Student: The target is tRNA-specific adenosine deaminase 2, a chordate tRNA-editing protein, or possibly one domain of it.

Its sequence: TVSMETEGRVLAGFCPRDEEIDRWMSCAFDMAKDALQNGEVPVGCLLVHKDQVVGRGRNQVNETKNATRHAEVVALDQLLDWCRHGNQDVRRVCEQTALYVTVEPCVMCAAALRLLNVPVVVYGCSNERFGGCGSVLDVSSAELPHTGTVFKCVSGHRAEEAVHMLKTFYKQENPNAPRPKTRKD

The starting minibinder, 63 residues long: MKEKIKKLFKELLKRYDEKYGDYDDDYDDFYEDDYDYNDPFYYAKNIKTQLYITKTFLLRRFQ

Folding the sequences together gives this model.
């Protein structure tokens, strides 16, 4: 019985406090705003390990013409390089790392985070079209043995601001930008 | 790692089919105003295509 409470205490020691969420999400939103001001996709993303930023990302999909270059993937690549240069075990680092991102990770990014055992993702607005943390599929909490570990999502942080920046970007970028079609009932 | 990736995507495709059926590429555009005009991710045409691209990407990345 006592050991069960001790195990809960260990998990809580990793879970970000509200102050940490506010701090790192503020940084992520500053990155998104800076991207918007420079005509780039306004998504900001940070990977934080033991109070240290080990990865930063902005979306590079249009820039590279590569659909996999989402902000989260860019940040993860930096974390992987950080681990390699520091001769650190990627799994061990990721297990003590939280992701802070202004927009819900898509299914691709959520899958990567799960496979790397990242335990916590904090995000702003939903990604209704491709979101993998509940909007389209829920990769974060899926009970799928041997496919990585579930992760906790803390959502809604400054969600309206995140949506606003995305809409502002569309007006600046291209009124003819591609868009999905949806079924009509 | 490779086997975990393959298993995960097999299960994700299964869950997608269970939730949305076998198709997501034959649709009518009735809710244009509900569309996220600033899709910063420039996703593939549909979710199944995105899942395939993702699987391939991860298999290459975690070689």
């Amino acid at each position: 019985t006592v050991s069960m409470e001790t195990e809960g205490r260990v998990l809580a020691g990793f879970c970000p406090r509200d102050e940490e969420i506010d701090r790192w999400m503020s940084c992520a939103f500053d990155m998104a705003k800076d991207a918007l001001q420079n005509g780039e996709v306004p998504v900001g993303c940070l990977l934080v390990h033991k109070d240290q930023v080990v990865g930063r990302g902005r979306n590079q999909v249009n820039e590279t013409k590569n659909a996999t270059r989402h902000a989260e993937v860019v940040a993860l690549d930096q974390l992987l390089d950080w681990c390699r240069h520091g001769n650190q075990d990627v799994r061990r680092v990721c297990e003590q790392t939280a992701l802070y991102v202004t927009v819900e990770p898509c299914v691709m990014c959520a899958a990567a985070l799960r496979l790397l055992n990242v335990p916590v993702v904090v995000y702003g607005c939903s990604n209704e079209r491709f979101g993998g943390c509940g909007s389209v599929l829920d990769v974060s909490s899926a009970e799928l043995p041997h496919t990585g570990t579930v992760f906790k999502c803390v959502s809604g942080h400054r969600a309206e601001e995140a949506v606003h920046m995305l809409k502002t970007f569309y007006k600046q970028e291209n009124p003819n930008a591609p868009r999905p079609k949806t079924r009509k009932d | 790692m490779k086997e975990k990736i393959k298993k995960l995507f097999k299960e994700l495709l299964k869950r997608y089919d269970e939730k949305y059926g076998d198709y997501d590429d034959d649709y009518d555009d009735f809710y244009e105003d509900d569309y996220d005009y600033n899709d910063p991710f420039y996703y593939a045409k549909n979710i199944k295509t995105q899942l395939y691209i993702t699987k391939t990407f991860l298999l290459r990345r975690f070689q």

What is the site like?

Tutor: Much of it is nonpolar, including the target's helical Val107, Met108, Ala112 and Leu115 and its loop residues Phe130, Val136 and Leu144. Its polar residues include Asn59, Asn62 and Asp77. The binder presents two helices and the loop between them.

All structures and outcomes here are computed, so experiments might show different effects on binding. Each mutant is made from and compared with the template, the best design so far. Changes carry forward only when a mutant ranks higher.

Student: What does p.Tyr35His + p.Asn38Asp do?

Tutor: In the binder's loop, Tyr35 grazes target Arg129, and Asn38 grazes target Leu166 and Tyr170. The mutant ranks about level with the template. Neither replacement holds a steady contact, which suggests that these light touches contribute little in this design.

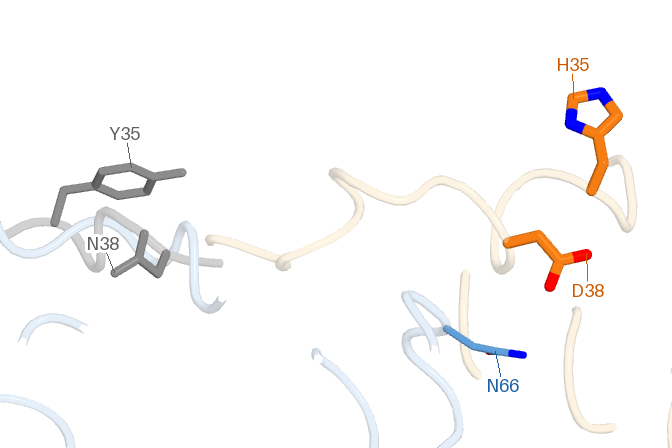
The changes p.Tyr35His + p.Asn38Asp near target Asn66, with the old binder laid onto the new pose, old side chains gray, new ones orange and target residues blue. The close-ups each come from a single predicted structure, whose polar contacts are dashed; the text follows the consensus of the predictions, so the two can differ.

Student: And p.Gln50Ile + p.Thr54Trp?

Tutor: In the binder's second helix, Gln50 rests on target Phe130 and Thr54 on target Met108. The prediction is essentially unchanged. Trp54 spreads across target Cys106, Val107, Met108 and Phe130, but Ile50 has no steady partner, and binder Asp39 loses its salt bridge to target Arg129. Gains and losses may cancel.

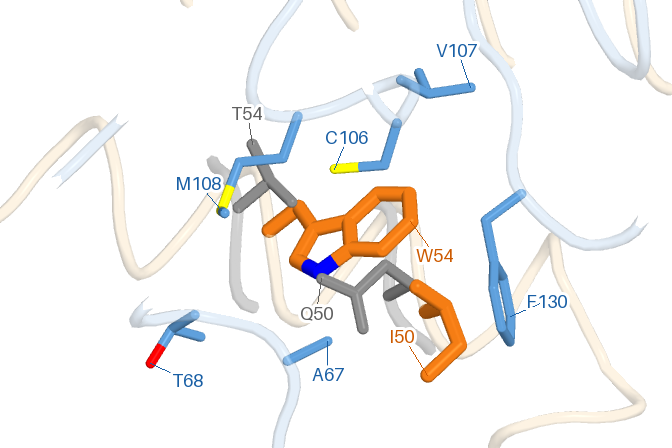
The changes p.Gln50Ile + p.Thr54Trp with target Cys106, Val107, Met108 and Phe130.

Student: What about p.Leu12Phe + p.Phe41Asn?

Tutor: Leu12, in the binder's first helix, touches target Val139. Its loop residue Phe41 lies against target His70 and Val103, with a backbone hydrogen bond to His70. This mutant comes out behind in the prediction. No reliable pose emerges, so crowding at position 12 and lost nonpolar contact at 41 are only guesses.

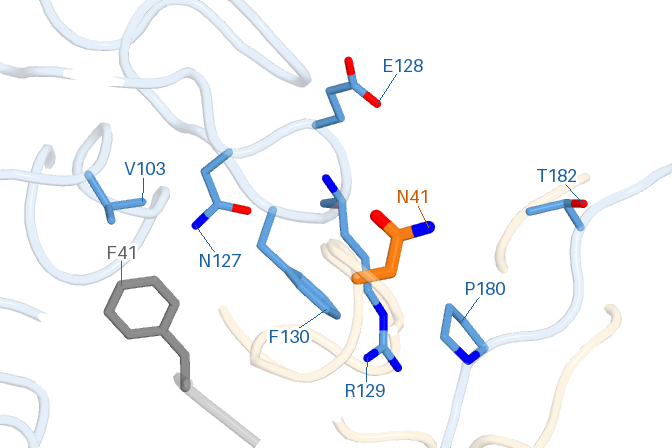
The change p.Phe41Asn, laid onto the earlier design's pose, near target Val103, Asn127 and Phe130.

Student: How does p.Lys19Leu + p.Asp28Asn fare?

Tutor: The binder's first-helix Lys19 hydrogen-bonds to the backbone of target Val136, while its loop Asp28 brushes target Arg183 and Lys184. The ranking hardly moves. Leu19 only skims target Val136 and Leu137, and Asn28 makes no lasting contact, so the lysine's bond seems dispensable here.

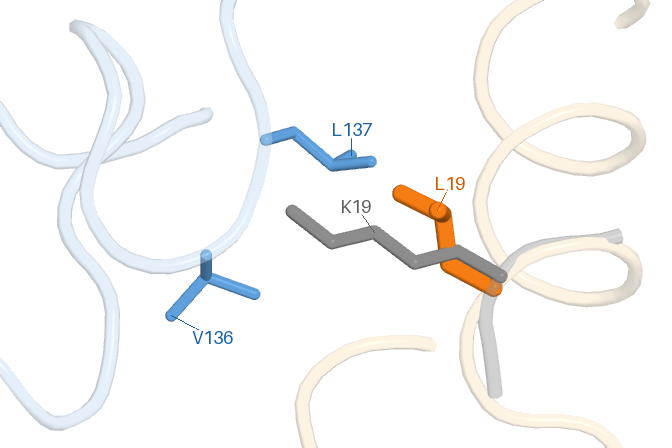
The change p.Lys19Leu beside target Val136 and Leu137.

Student: What happens with p.Leu8Ile + p.Phe57Tyr?

Tutor: Binder Leu8, in the first helix, meets target Ala111, Leu115 and Thr147. Phe57, in the second, meets target Thr68 and Val73. The prediction is roughly a tie. Ile8 adds target Arg114 and Leu144, and Tyr57 hydrogen-bonds to target Asp77. Losses in the shifted pose, including binder Asp39's salt bridge, may offset that.

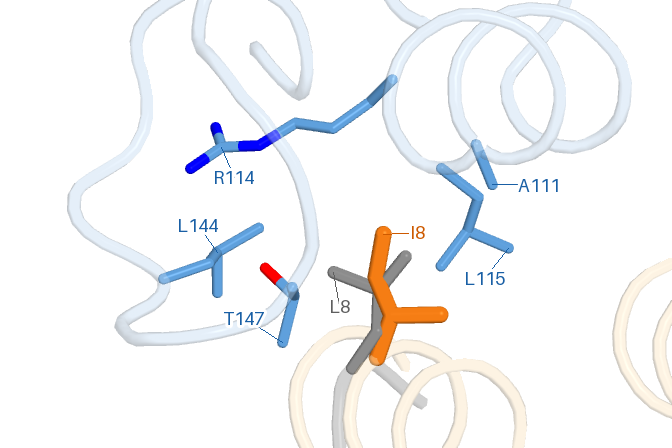
The change p.Leu8Ile among target Ala111, Arg114, Leu115, Leu144 and Thr147.

Student: And p.Glu11Tyr + p.Phe41Tyr?

Tutor: Glu11, in the binder's first helix, leans on target Leu144, and binder Phe41 on target His70 and Val103. The mutant ranks higher and becomes the template. Tyr11 covers target Ala142 as well as Leu144, while Tyr41 has no steady contact as the pose shifts. An aromatic ring plausibly suits that nonpolar patch better than a carboxylate, though neither change is tested alone.

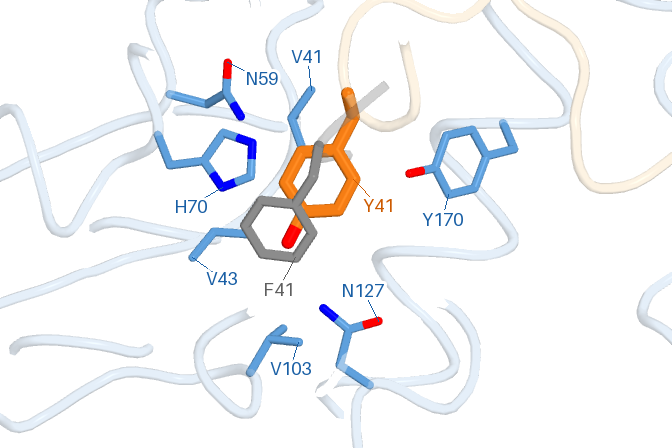
The change p.Phe41Tyr with target Val41, His70, Val103 and Tyr170.

Student: What does p.Ala44Pro + p.Ile47Met do?

Tutor: The binder's loop Ala44 just reaches target Phe130, and its second-helix Ile47 contacts target Phe130 and Val136. The pair is predicted to stabilize the complex and carries forward. Pro44 settles against Phe130, and Met47 adds target Val107 to the earlier contacts. Binder Tyr42 also gains a hydrogen bond to target Lys65. Proline may steady the loop while flexible methionine fits the nonpolar surface.

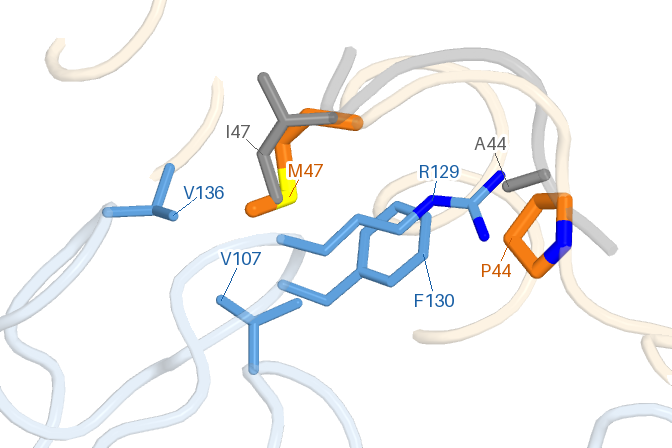
The changes p.Ala44Pro + p.Ile47Met with target Val107, Arg129, Phe130 and Val136.

Student: How about p.Lys45Arg + p.Phe57Gly?

Tutor: Lys45, in the binder's loop, grazes target Arg129, while binder Phe57 covers target Thr68, Val73 and Met108. By the model, this mutant is far less likely to bind. It has no dependable pose to inspect, but glycine removes the ring and tends to weaken helices, making it the likelier cause.

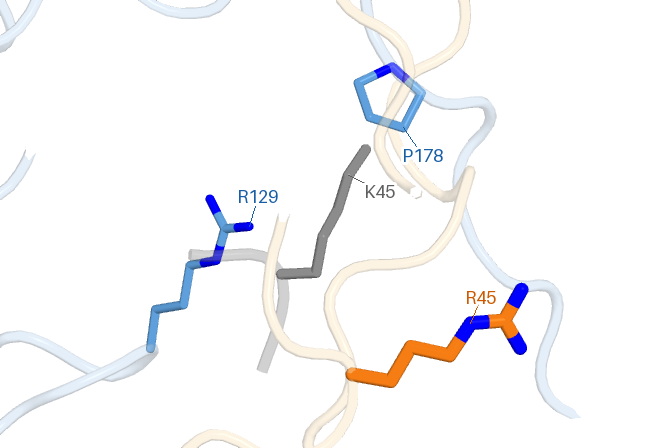
The change p.Lys45Arg, laid onto the earlier design's pose, near target Arg129 and Pro178.

Student: And p.Tyr20Phe + p.Asn46Glu?

Tutor: The binder's first-helix Tyr20 rests on target Val136 and hydrogen-bonds to its backbone. Binder Asn46, in the loop, skims target Phe130. The mutant ranks much lower. Phe20 keeps the packing but lacks the hydroxyl for that bond, Glu46 still only skims Phe130, and binder Tyr42 loses target Lys65. The missing bonds may matter, as may the added charge.

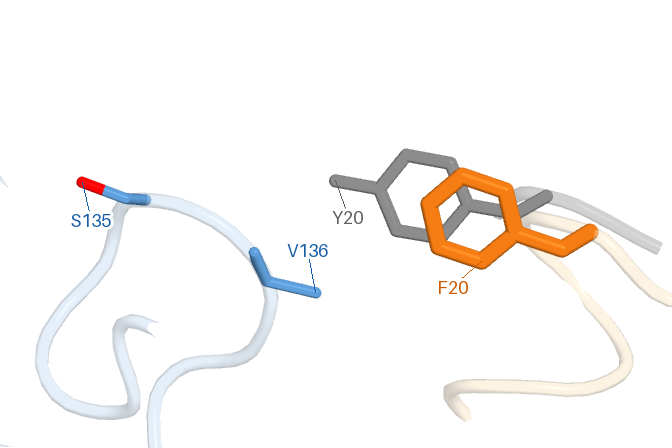
The change p.Tyr20Phe beside target Ser135 and Val136.

Student: What comes of p.Pro40Leu + p.Thr49Glu?

Tutor: The binder's loop Pro40 lightly touches target Asn62 and Asn174, and its second-helix Thr49 has no steady partner. This mutant comes out ahead in the prediction and is the new template. Leu40 lies against target Tyr170, while Glu49 remains unengaged. Leucine meeting an aromatic ring is a plausible reason, although an indirect effect of glutamate is possible.

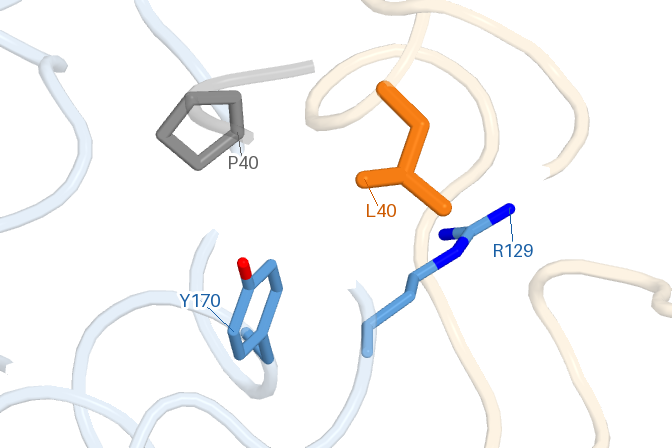
The change p.Pro40Leu near target Arg129 and Tyr170, with the old binder laid onto the new pose.

Student: What about p.Lys4His + p.Thr54Phe?

Tutor: Binder Lys4, in the first helix, contacts target His146, and binder Thr54 contacts target Met108. The pair is predicted to destabilize the complex greatly. His4 adds a hydrogen bond to His146's backbone and Phe54 keeps Met108, but binder Tyr43 loses target Val41, Asn59 and Val61. Bulk alone is a doubtful explanation, since the earlier mutant with tryptophan at 54 holds level. The disturbed loop may matter more.

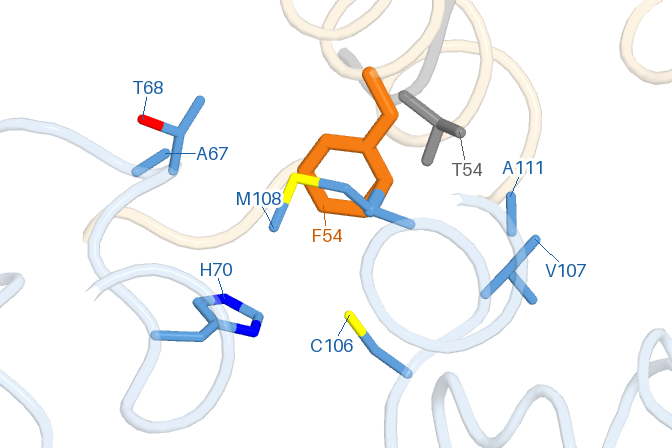
The change p.Thr54Phe among target Thr68, His70, Val107 and Met108.

Student: And p.Lys45Gln + p.Leu58Tyr?

Tutor: Binder Lys45 now hydrogen-bonds through its backbone to target Arg129, and second-helix Leu58 sits on target Ala112 and Leu115. The mutant falls far behind in the prediction. Gln45 loses that bond. Tyr58 gives up Leu115 for packing and a hydrogen bond at target Met108, while binder Phe57 loses Met108 and binder Pro44 loses target Phe130. The larger ring may displace its neighbors.

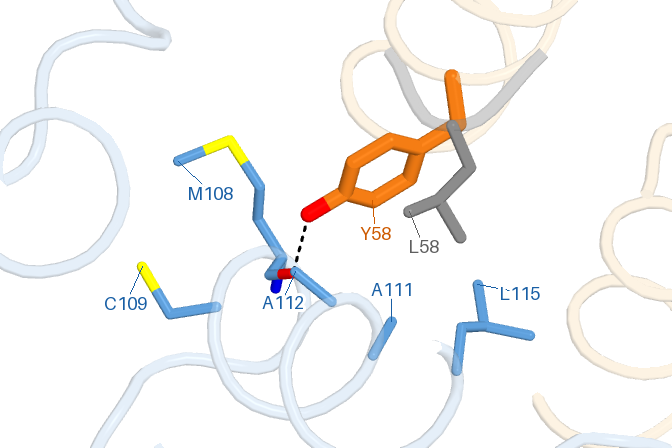
The change p.Leu58Tyr with target Met108, Ala112 and Leu115.

Student: How does p.Tyr42Ser + p.Lys45Glu fare?

Tutor: In the binder's loop, Tyr42 lies against target Asn62, Lys65 and Pro178, and Lys45 bonds to target Arg129. The model makes this mutant less likely to bind. Glu45 preserves the backbone bond, but Ser42 merely brushes target Ala67, and binder Tyr41 and Tyr43 lose contacts. Removing the ring probably loosens the loop, though the charge reversal could contribute.

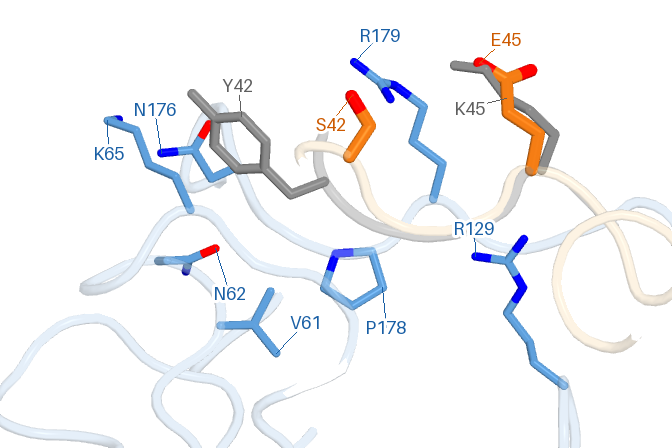
The changes p.Tyr42Ser + p.Lys45Glu with target Asn62, Lys65, Arg129 and Pro178.

Student: What does p.Tyr16Phe + p.Tyr43Phe do?

Tutor: The binder's first-helix Tyr16 touches target Val136 and Leu137. Its loop Tyr43 touches target Val41 and Val61 and hydrogen-bonds to target Asn59. This mutant ranks lower. Phe16 retains only Leu137, and Phe43 only Val61. One or both hydroxyls seem useful, perhaps for positioning the rings as well as for bonding.

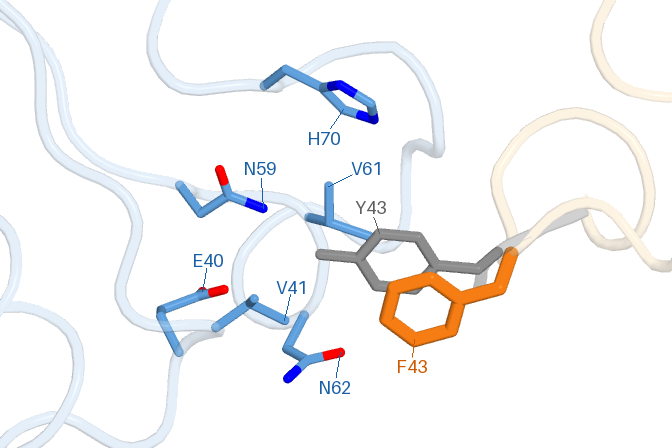
The change p.Tyr43Phe near target Val41, Asn59 and Val61.

Student: And p.Lys45Tyr + p.Phe62Leu?

Tutor: Binder Lys45 has its backbone bond to target Arg129, and Phe62, at the end of the second helix, rests on target Ala112 and Leu116. A large destabilization of the complex is predicted. Yet Tyr45 keeps the bond, and Leu62 keeps both partners and adds target Leu115, so local contacts don't explain it. Binder Tyr41, Tyr42 and Tyr43 all lose some packing, which may be the cost.

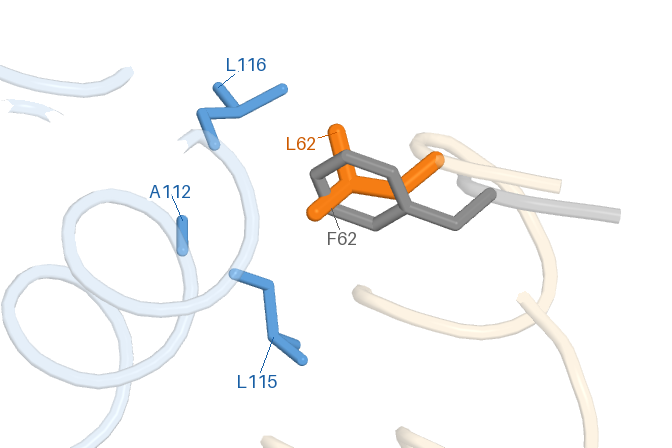
The change p.Phe62Leu beside target Ala112, Leu115 and Leu116.

Student: What happens with p.Tyr42Ser + p.Phe62Ala?

Tutor: Binder Tyr42 meets target Asn62, Lys65 and Pro178, and binder Phe62 meets target Ala112 and Leu116. The mutant ranks far below the template. Ser42 hardly reaches target Ala67, and Ala62 holds no steady contact. The drop exceeds that of the other Ser42 mutant, suggesting that nonpolar bulk at 62 matters.

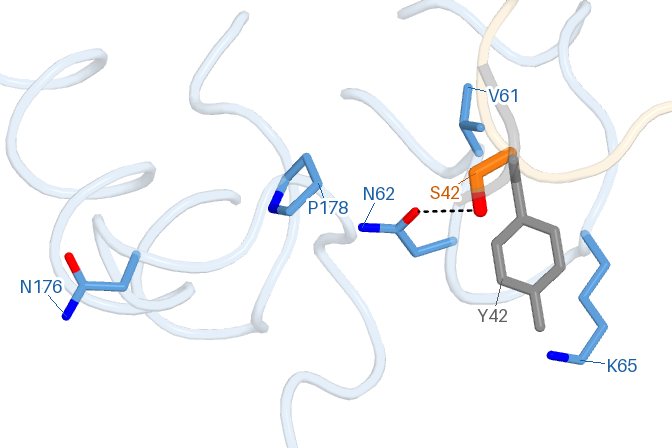
The change p.Tyr42Ser with target Asn62, Lys65 and Pro178.

Student: How about p.Tyr27Ser + p.Gln50Gly?

Tutor: The binder's loop Tyr27 has no lasting target contact, while its Gln50 lies on target Val107 and Phe130. Binding is much less likely, by the model. Neither replacement engages the target, and binder Tyr42 and Tyr43 lose contacts. The earlier Ile50 mutant also lacks contact at 50 yet holds level, so glycine may be weakening the helix, or Tyr27 may support the fold.

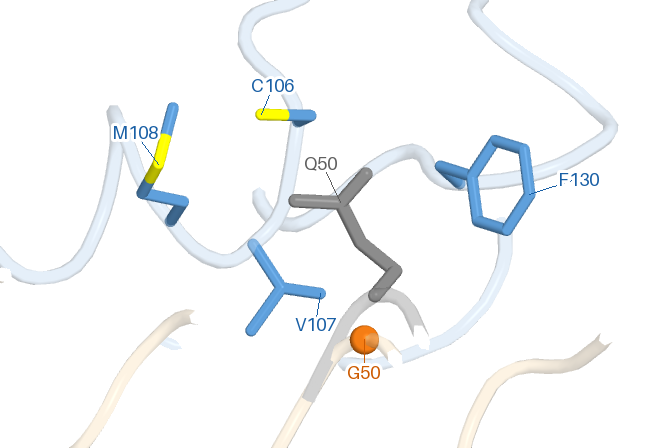
The change p.Gln50Gly near target Cys106, Val107, Met108 and Phe130.

Student: And p.Lys19Thr + p.Gln50Lys?

Tutor: Binder Lys19 bonds to the backbone of target Val136, and binder Gln50 contacts target Val107 and Phe130. The prediction puts this mutant behind. Thr19 instead touches target Arg183 and bonds backbone to backbone with target Lys184. Lys50 adds target Cys106, but binder Tyr41, Tyr42 and Tyr43 lose packing. A charge beside that nonpolar patch may be unfavorable, though the changes cannot be separated.

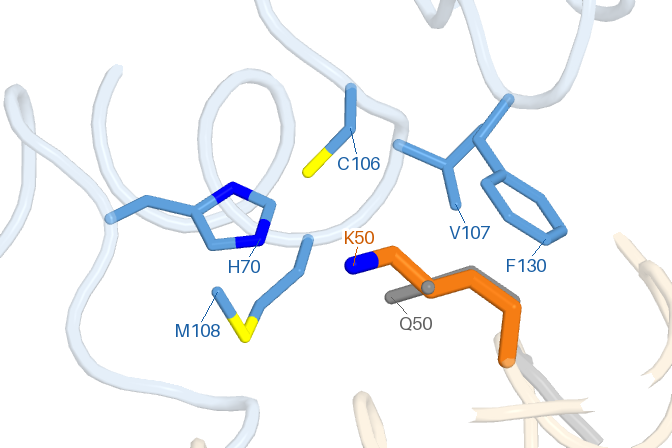
The change p.Gln50Lys among target His70, Cys106, Val107 and Phe130.

Student: Which design is best overall?

Tutor: The template carrying p.Glu11Tyr + p.Pro40Leu + p.Phe41Tyr + p.Ala44Pro + p.Ile47Met + p.Thr49Glu. It ranks far higher than the start, and its interface is predicted with confidence.

Its sequence: MKEKIKKLFKYLLKRYDEKYGDYDDDYDDFYEDDYDYNDLYYYPKNMKEQLYITKTFLLRRFQ

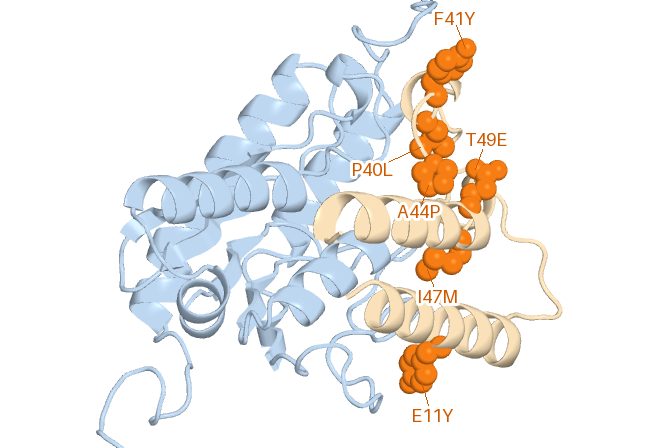
The whole final complex, with the target pale blue, the binder pale orange and side chains that differ from the start as orange spheres.

Student: So what does this target want from a binder?

Tutor: The predictions favor broad nonpolar contact with well-placed hydrogen bonds. On the binder's first helix, that means Tyr11 against target Ala142 and Leu144, leucines at 8 and 12, and tyrosines at 16 and 20 around target Val136.

In the binder's loop, they favor Leu40 on target Tyr170, Pro44 on target Phe130, and tyrosines between them. Tyr41 and Tyr42 end up against target Pro178, and Tyr43 bonds to target Asn59.

On the second helix, they favor flexible Met47 and uncharged Gln50 over target Val107 and Phe130, and Thr54 at target Met108. Nonpolar Phe57, Leu58 and Phe62 continue that face, while binder Arg61 pairs with target Asp77.

They disfavor mutants that put glycine in that helix, strip rings or hydroxyls from interface aromatics, or gain a local contact while dislodging the loop tyrosines. Every mutant replacing binder Lys45 also ranks lower. Because all changes come in pairs, each single-position preference remains an inference.